Designing a nanobody against a YkgJ family protein

A lone arginine is the only charged residue in an otherwise nonpolar and glutamine-rich site on this target, a YkgJ family cysteine cluster protein from Geobacteraceae. Every structure and outcome below was computed from a model of the interface, and none was measured.

Target sequence: MNDQNVWHAAVAAITGQYHRLPQPVRAMLREKGGAICSAKEELHRLAHEMGSSVICASCGGECCLRGKYHFTVADLLIYRSTNAELFEPRFGRDFCPYLGDAGCLMQPSLRPFNCITFNCERVEGLWEPERIEEFYRRERELRRLYNELEVALGSQVRQGLLMGQSD

Starting nanobody: QVQLVESGGGLVQAGGSLRLSCVVSGSISGNYLMGWYRQAPGKQRELVAAITSRGSTDYVDSVKGRFTISKDNAKKTVYLQMNSLKPEDTADYFCNLGNLFTLGGEVWGQGTQVTVSS

This is the structural model for those sequences.
Amino acid sequence: MNDQNVWHAAVAAITGQYHRLPQPVRAMLREKGGAICSAKEELHRLAHEMGSSVICASCGGECCLRGKYHFTVADLLIYRSTNAELFEPRFGRDFCPYLGDAGCLMQPSLRPFNCITFNCERVEGLWEPERIEEFYRRERELRRLYNELEVALGSQVRQGLLMGQSD
Amino acid sequence: QVQLVESGGGLVQAGGSLRLSCVVSGSISGNYLMGWYRQAPGKQRELVAAITSRGSTDYVDSVKGRFTISKDNAKKTVYLQMNSLKPEDTADYFCNLGNLFTLGGEVWGQGTQVTVSS
């Protein structure tokens, strides 16, 4: 299937571009990437404390069916700037290619924006209103951090890595 | 289509100065990285200086303080001001342009020779 070849080509291209960036740009990526990882870890902790993992286990992860388009250029840049080990996706299934045998191949702090911020109605419907407000407040902070990357690096960084650039 | 044309190379004595120019023909827009590379005989091509569309710059250590990369958006030109030239700066100098964070290719110029005599 062409997804694996597209993935490897995209990873190679963006990695090469990353290493050619001026050091001040790479330093900014390290700083903002770290802040993004911390914000994602906090969002994950809140959702987990409110029981999201129990509910998701009972529904079988239906929201993960379209996950392959959620991993963006920005997410890859964050992996490179934090020196995290990049995973190998498992294409060719009707599930998210980032899902391994023991769950998501990505640590919560490194998951794409759409993955770490999404709560389906089954999950969110059970939360107290003030906890929903706290989650949304932190989601806005993470969104602001991603917007800062967009301002600094251009809107292309929010494009899914597998979406490619159309003519 | 985009083309890059370098100029400004030549023969210069050690301690002298040269200014290289790289003119972009065609449209450039969006987020890009331009750079000057050099290749001495028998050596691999190495990055000398880089500049992003937003103006961030970087240099290889051996030229810091001596070389300055800059751009003129109105003239679609990137410059490399080379001061305090040394014989080890002798090389073919190439301009490069690439769009950042896309799978698009990059464009190279034909090169301009810089020779620094002792």

Numbering runs sequentially along each chain, without an antibody scheme. Each mutant was compared with the parent, the best design up to that point, and all replacements were in the nanobody.

1. L33R/L100V changed two leucines. L33 in CDR1 had rested on target R20 and P22, and L100 in CDR3 on target L21. The predicted binding outlook was strongly negative, and the parent stayed. No reliable pose emerged. An arginine beside R20 may have been repelled, but the shorter valine could also have contributed.

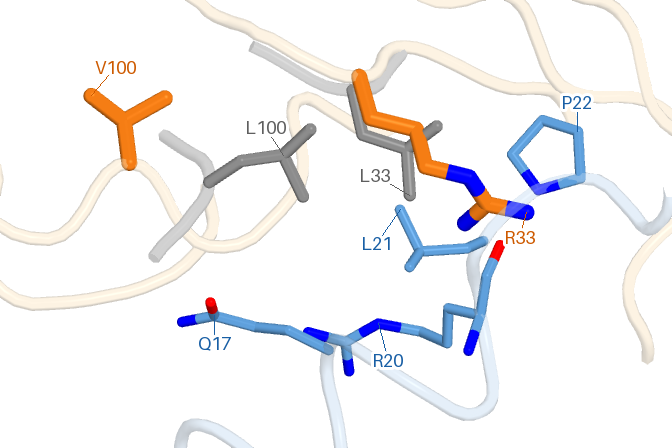
L33R/L100V laid onto the parent's pose near target R20, L21 and P22, with old side chains gray, new ones orange and target residues blue. These views use one predicted model apiece and draw its polar contacts as dashes; the text goes by what most predictions agree on, which may be fewer bonds.

2. L103I moved the branch point of a CDR3 side chain that had touched target A10. The prediction was favorable, and this mutant became the parent. I103 kept A10 and added target A9 and Q165, suggesting that its shape fitted better against the small alanines of this helix.

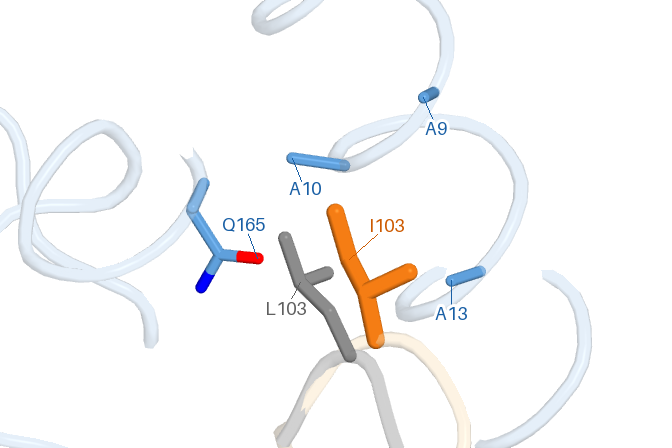
L103I beside target A9, A10, A13 and Q165.

3. T52L enlarged a CDR2 residue that had packed against target P22. The outcome was a predicted loss of binding, so it was dropped. L52 reached target L21 and V25 as well, and binder N99 gained a backbone hydrogen bond to target Q17. However, binder L100 and F101 both lost target L21, so the new packing may have come at CDR3's expense.

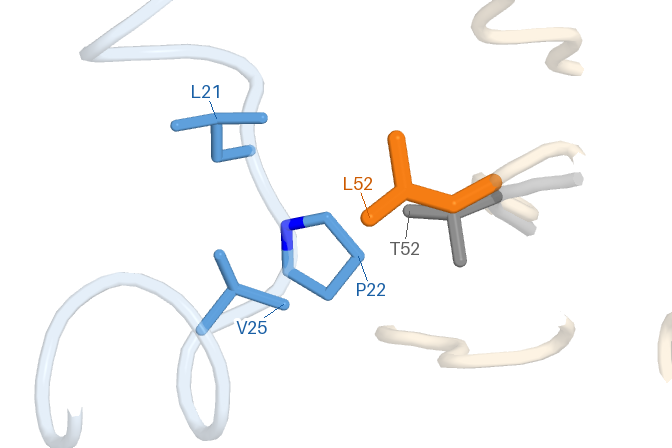
T52L beside target L21, P22 and V25.

4. N31T/N99I replaced two asparagines. N31 in CDR1 had hydrogen-bonded to the backbone of target L153, while N99 in CDR3 had only grazed target Q17. Once the pair was introduced, the modelled interaction was strengthened, and both were carried forward. T31 kept the bond and also packed on L153, plausibly through its methyl group, while I99 remained peripheral. Binder L100 gained contact with Q17 and F101 a backbone bond to target Q156, though F101 lost target L21 and I103 lost target Q165. Neither replacement could be credited alone.

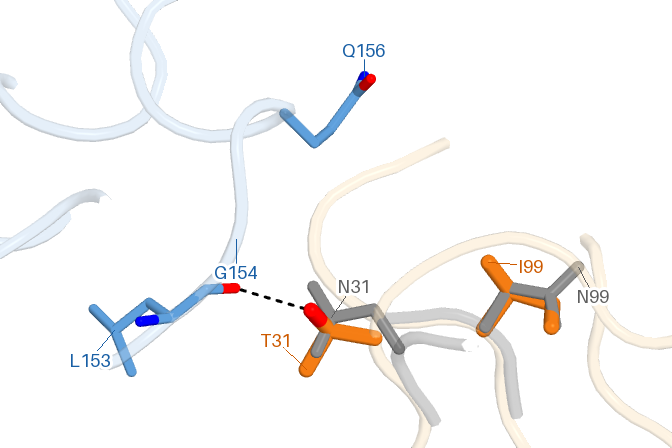
N31T/N99I with target L153, G154 and Q156.

5. D58S shortened a CDR2 aspartate that had packed on target P22 and hydrogen-bonded to the backbone of Q23. The computed outlook was strongly negative, and D58 was retained. The mutant could not be placed with confidence. Serine probably lacked the reach and charge for that bond, as a carboxylate is a good partner for backbone NH groups.

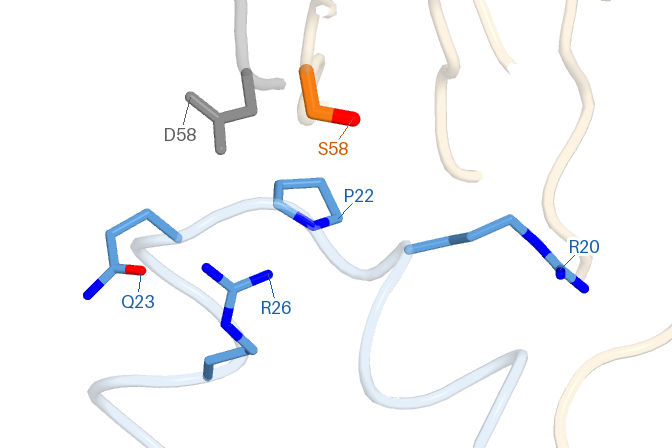
D58S near target R20, P22, Q23 and R26.

6. L100S/F101H made two CDR3 residues more polar. L100 had touched target Q17 and L21. F101 had sat among target V73, L77, L153, Q156 and V157, with backbone bonds to Q17 and Q156. The pair was predicted to be highly unfavorable and was discarded. No dependable pose was found. Polar groups presumably suited this greasy pocket and its rim poorly, though the two effects could not be separated.

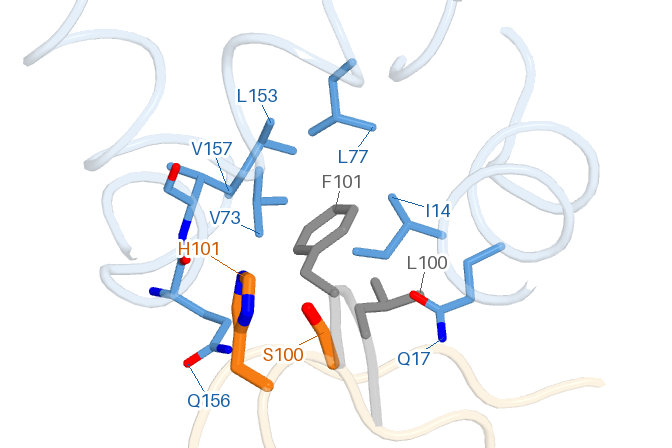
L100S/F101H laid onto the parent's pose, with target I14, Q17, V73, L77, L153, Q156 and V157.

7. I103M put a flexible chain where isoleucine had covered target A9 and A10. The outcome was no real change in predicted binding, and I103 stayed. M103 covered both alanines and reached target Q165, while binder F101 regained target L21 but lost its bond to Q156. Either side chain seemed adequate for this patch.

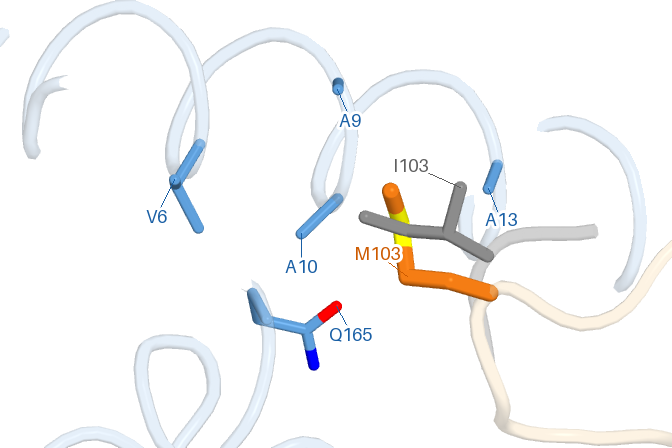
I103M with target V6, A9, A10, A13 and Q165.

8. T52F/S56W added two aromatic rings to CDR2, where T52 had rested on target P22 and S56 had brushed P22, P24 and V25. With both in place, the modelled interaction stayed about the same, and the parent was kept. F52 touched target L21, P22, V25 and L153, and W56 touched V25. Binder R54 lost its bond to the backbone of target A152, and L100 lost L21, so gains and losses may have cancelled.

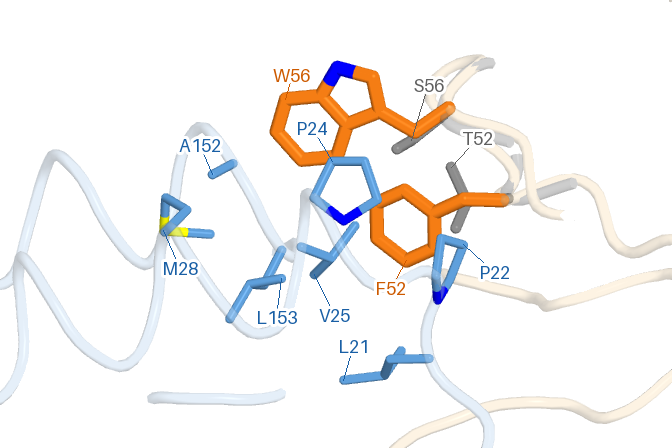
T52F/S56W with target L21, P22, P24, V25, A152 and L153.

9. L33Q/E106P altered both binder residues that met target R20. L33 had packed on it and on P22, and E106 in CDR3 had formed a salt bridge with it. The predicted outlook was strongly negative, and neither was kept. The model gave no trustworthy pose. Lost nonpolar packing, the missing charge or proline's backbone constraint could each have been responsible.

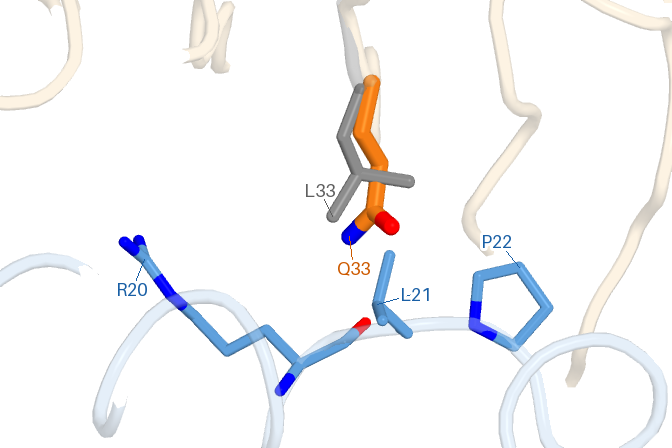
L33Q laid onto the parent's pose beside target R20, L21 and P22.

10. L33K/D58E lengthened two residues around target P22. L33 had also touched target R20, and D58 had bonded to the backbone of Q23. The prediction was highly unfavorable, leaving the parent unchanged. The pose was again uncertain. Lysine may have been repelled by R20, or glutamate may have been too long for the backbone bond.

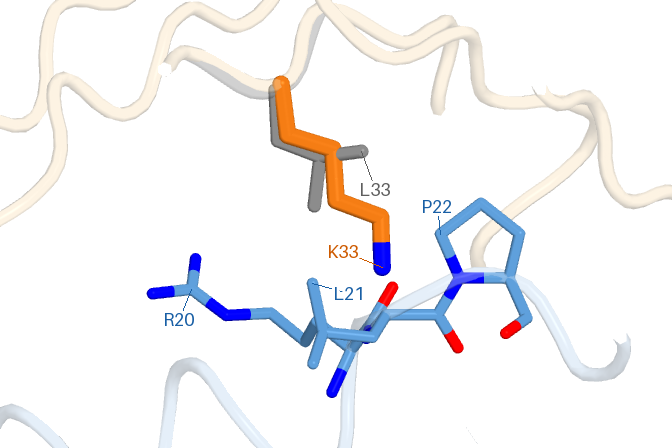
L33K laid onto the parent's pose beside target R20, L21 and P22.

11. E106Y exchanged the salt-bridge partner of target R20 for a neutral aromatic residue. The outcome was a large predicted loss of binding, and E106 stayed. Y106 hydrogen-bonded to R20 and packed against it, while binder F101 lost its bond to target Q156. Touching the arginine was apparently no substitute for pairing with its charge.

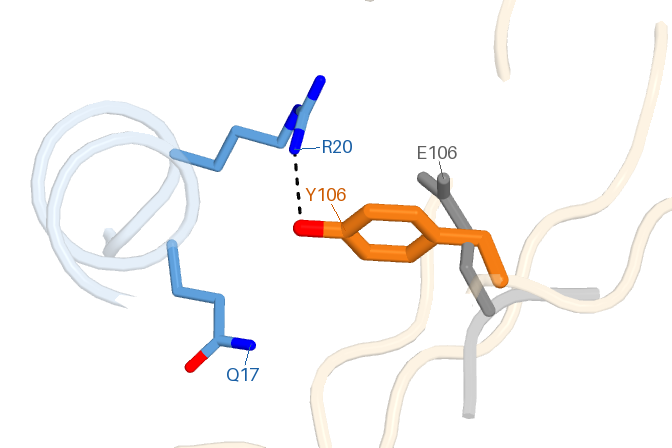
E106Y beside target Q17 and R20.

12. T31N/I103L restored two starting residues. T31 had bonded to and packed on target L153, and I103 had covered target A9 and A10. After the reversions, the modelled interaction was undermined, and they were rejected. N31 kept only the hydrogen bond and L103 only A10, while binder F101 regained target L21 but lost its Q156 bond. The reduced packing was a likely cause, consistent with mutants 2 and 4.

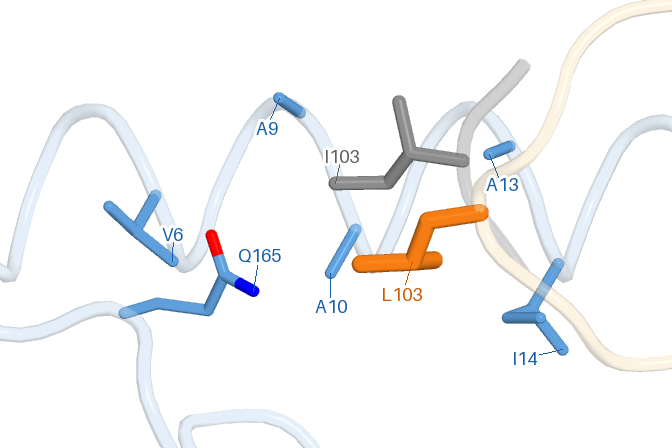
I103L with target V6, A9, A10, A13, I14 and Q165.

13. F101M/E106Q removed the ring from the target pocket around V73, L77, L153 and V157, and neutralized the partner of target R20. The computed outlook was strongly negative, so the parent stood. No convincing pose resulted. Given mutant 11, the lost charge might have been enough, leaving methionine's own effect unknown.

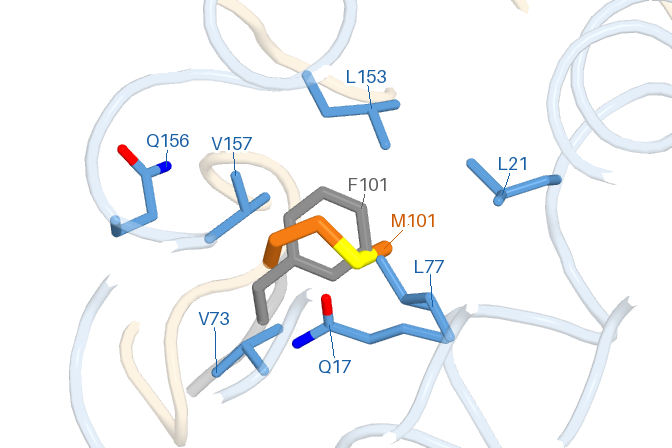
F101M laid among target Q17, L21, V73, L77, L153, Q156 and V157.

14. T52L/F101W enlarged the residue on target P22 and the ring that had contacted target V73, L77, L153, Q156 and V157. The prediction was favorable, and the mutant became the parent. W101 kept that packing, added target I14 and L21, and hydrogen-bonded to the backbone of L153, presumably through its indole NH. Its backbone bond to target Q17 persisted, but the one to Q156 did not. L52 only skimmed the target. Binder I103 regained target Q165, while R54 lost its A152 bond and L100 lost L21. Since T52L alone had fared worse in an earlier parent, tryptophan was the likelier source of the gain, though it was never tried alone.

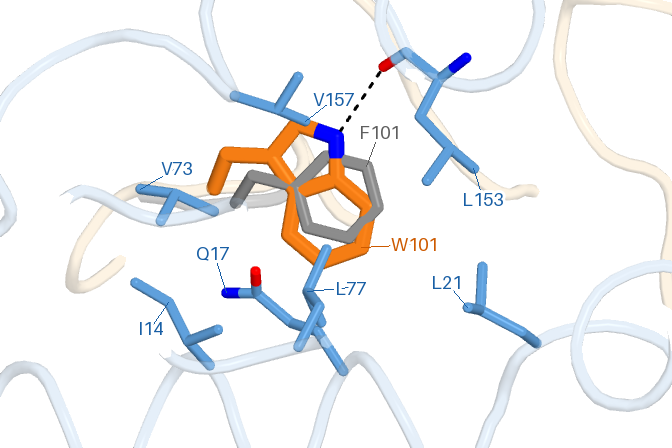
F101W among target I14, Q17, L21, V73, L77, L153 and V157.

15. T102D placed a charge on a CDR3 residue whose backbone had bonded to target Q17. The outcome was a predicted loss of binding, and T102 stayed. D102 kept that bond and binder I103 gained target A13, but W101 lost its own bond to Q17. The aspartate may have nudged the loop out of position.

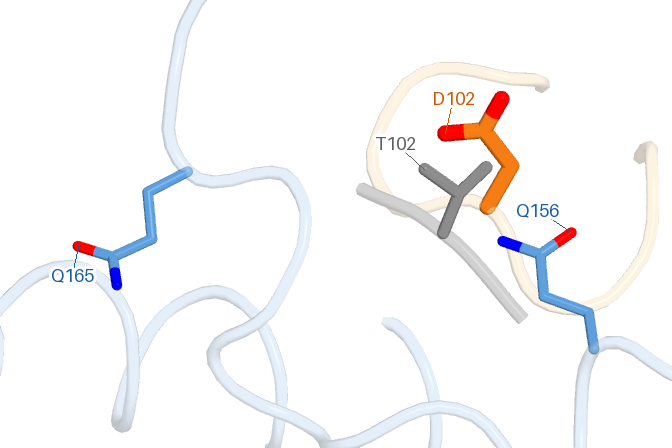
T102D near target Q156 and Q165.

Mutant 14 was the best design overall, carrying N31T/T52L/N99I/F101W/L103I. Its interface was modelled with confidence, and its predicted binding was far better than that of the starting nanobody.

Final sequence: QVQLVESGGGLVQAGGSLRLSCVVSGSISGTYLMGWYRQAPGKQRELVAAILSRGSTDYVDSVKGRFTISKDNAKKTVYLQMNSLKPEDTADYFCNLGILWTIGGEVWGQGTQVTVSS

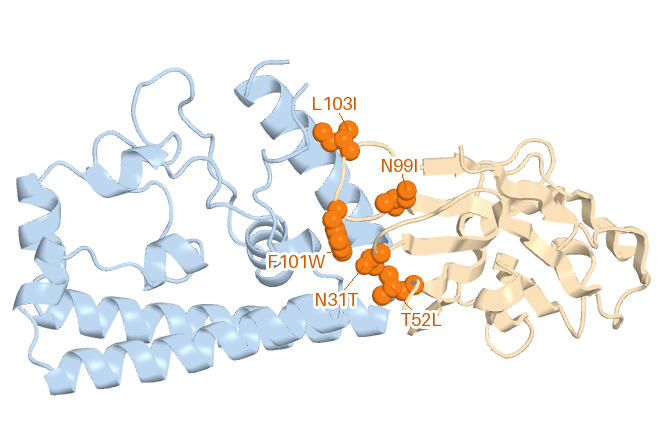
The final complex, with the target pale blue, the binder pale orange and side chains that differ from the start shown as orange spheres.

For this target, the predictions favor a large aromatic residue at binder position 101, filling the pocket of target I14, L21, V73, L77, L153 and V157, with tryptophan in the best design. They favor glutamate at 106 to pair with target R20, and aspartate at 58 for the backbone of target Q23. Isoleucine or methionine at 103 suited the target's alanines, T31 offered both a bond and packing at target L153, and T102 was compatible with the loop's backbone bonds to target Q17.

The predictions argue against neutralizing 106, shortening 58 to serine or putting aspartate at 102. Leucines at 33 and 100 appear safest, although they were only changed in pairs with other replacements. Extra bulk at 52 and 56 showed no benefit of its own, and new contacts there coincided with losses elsewhere.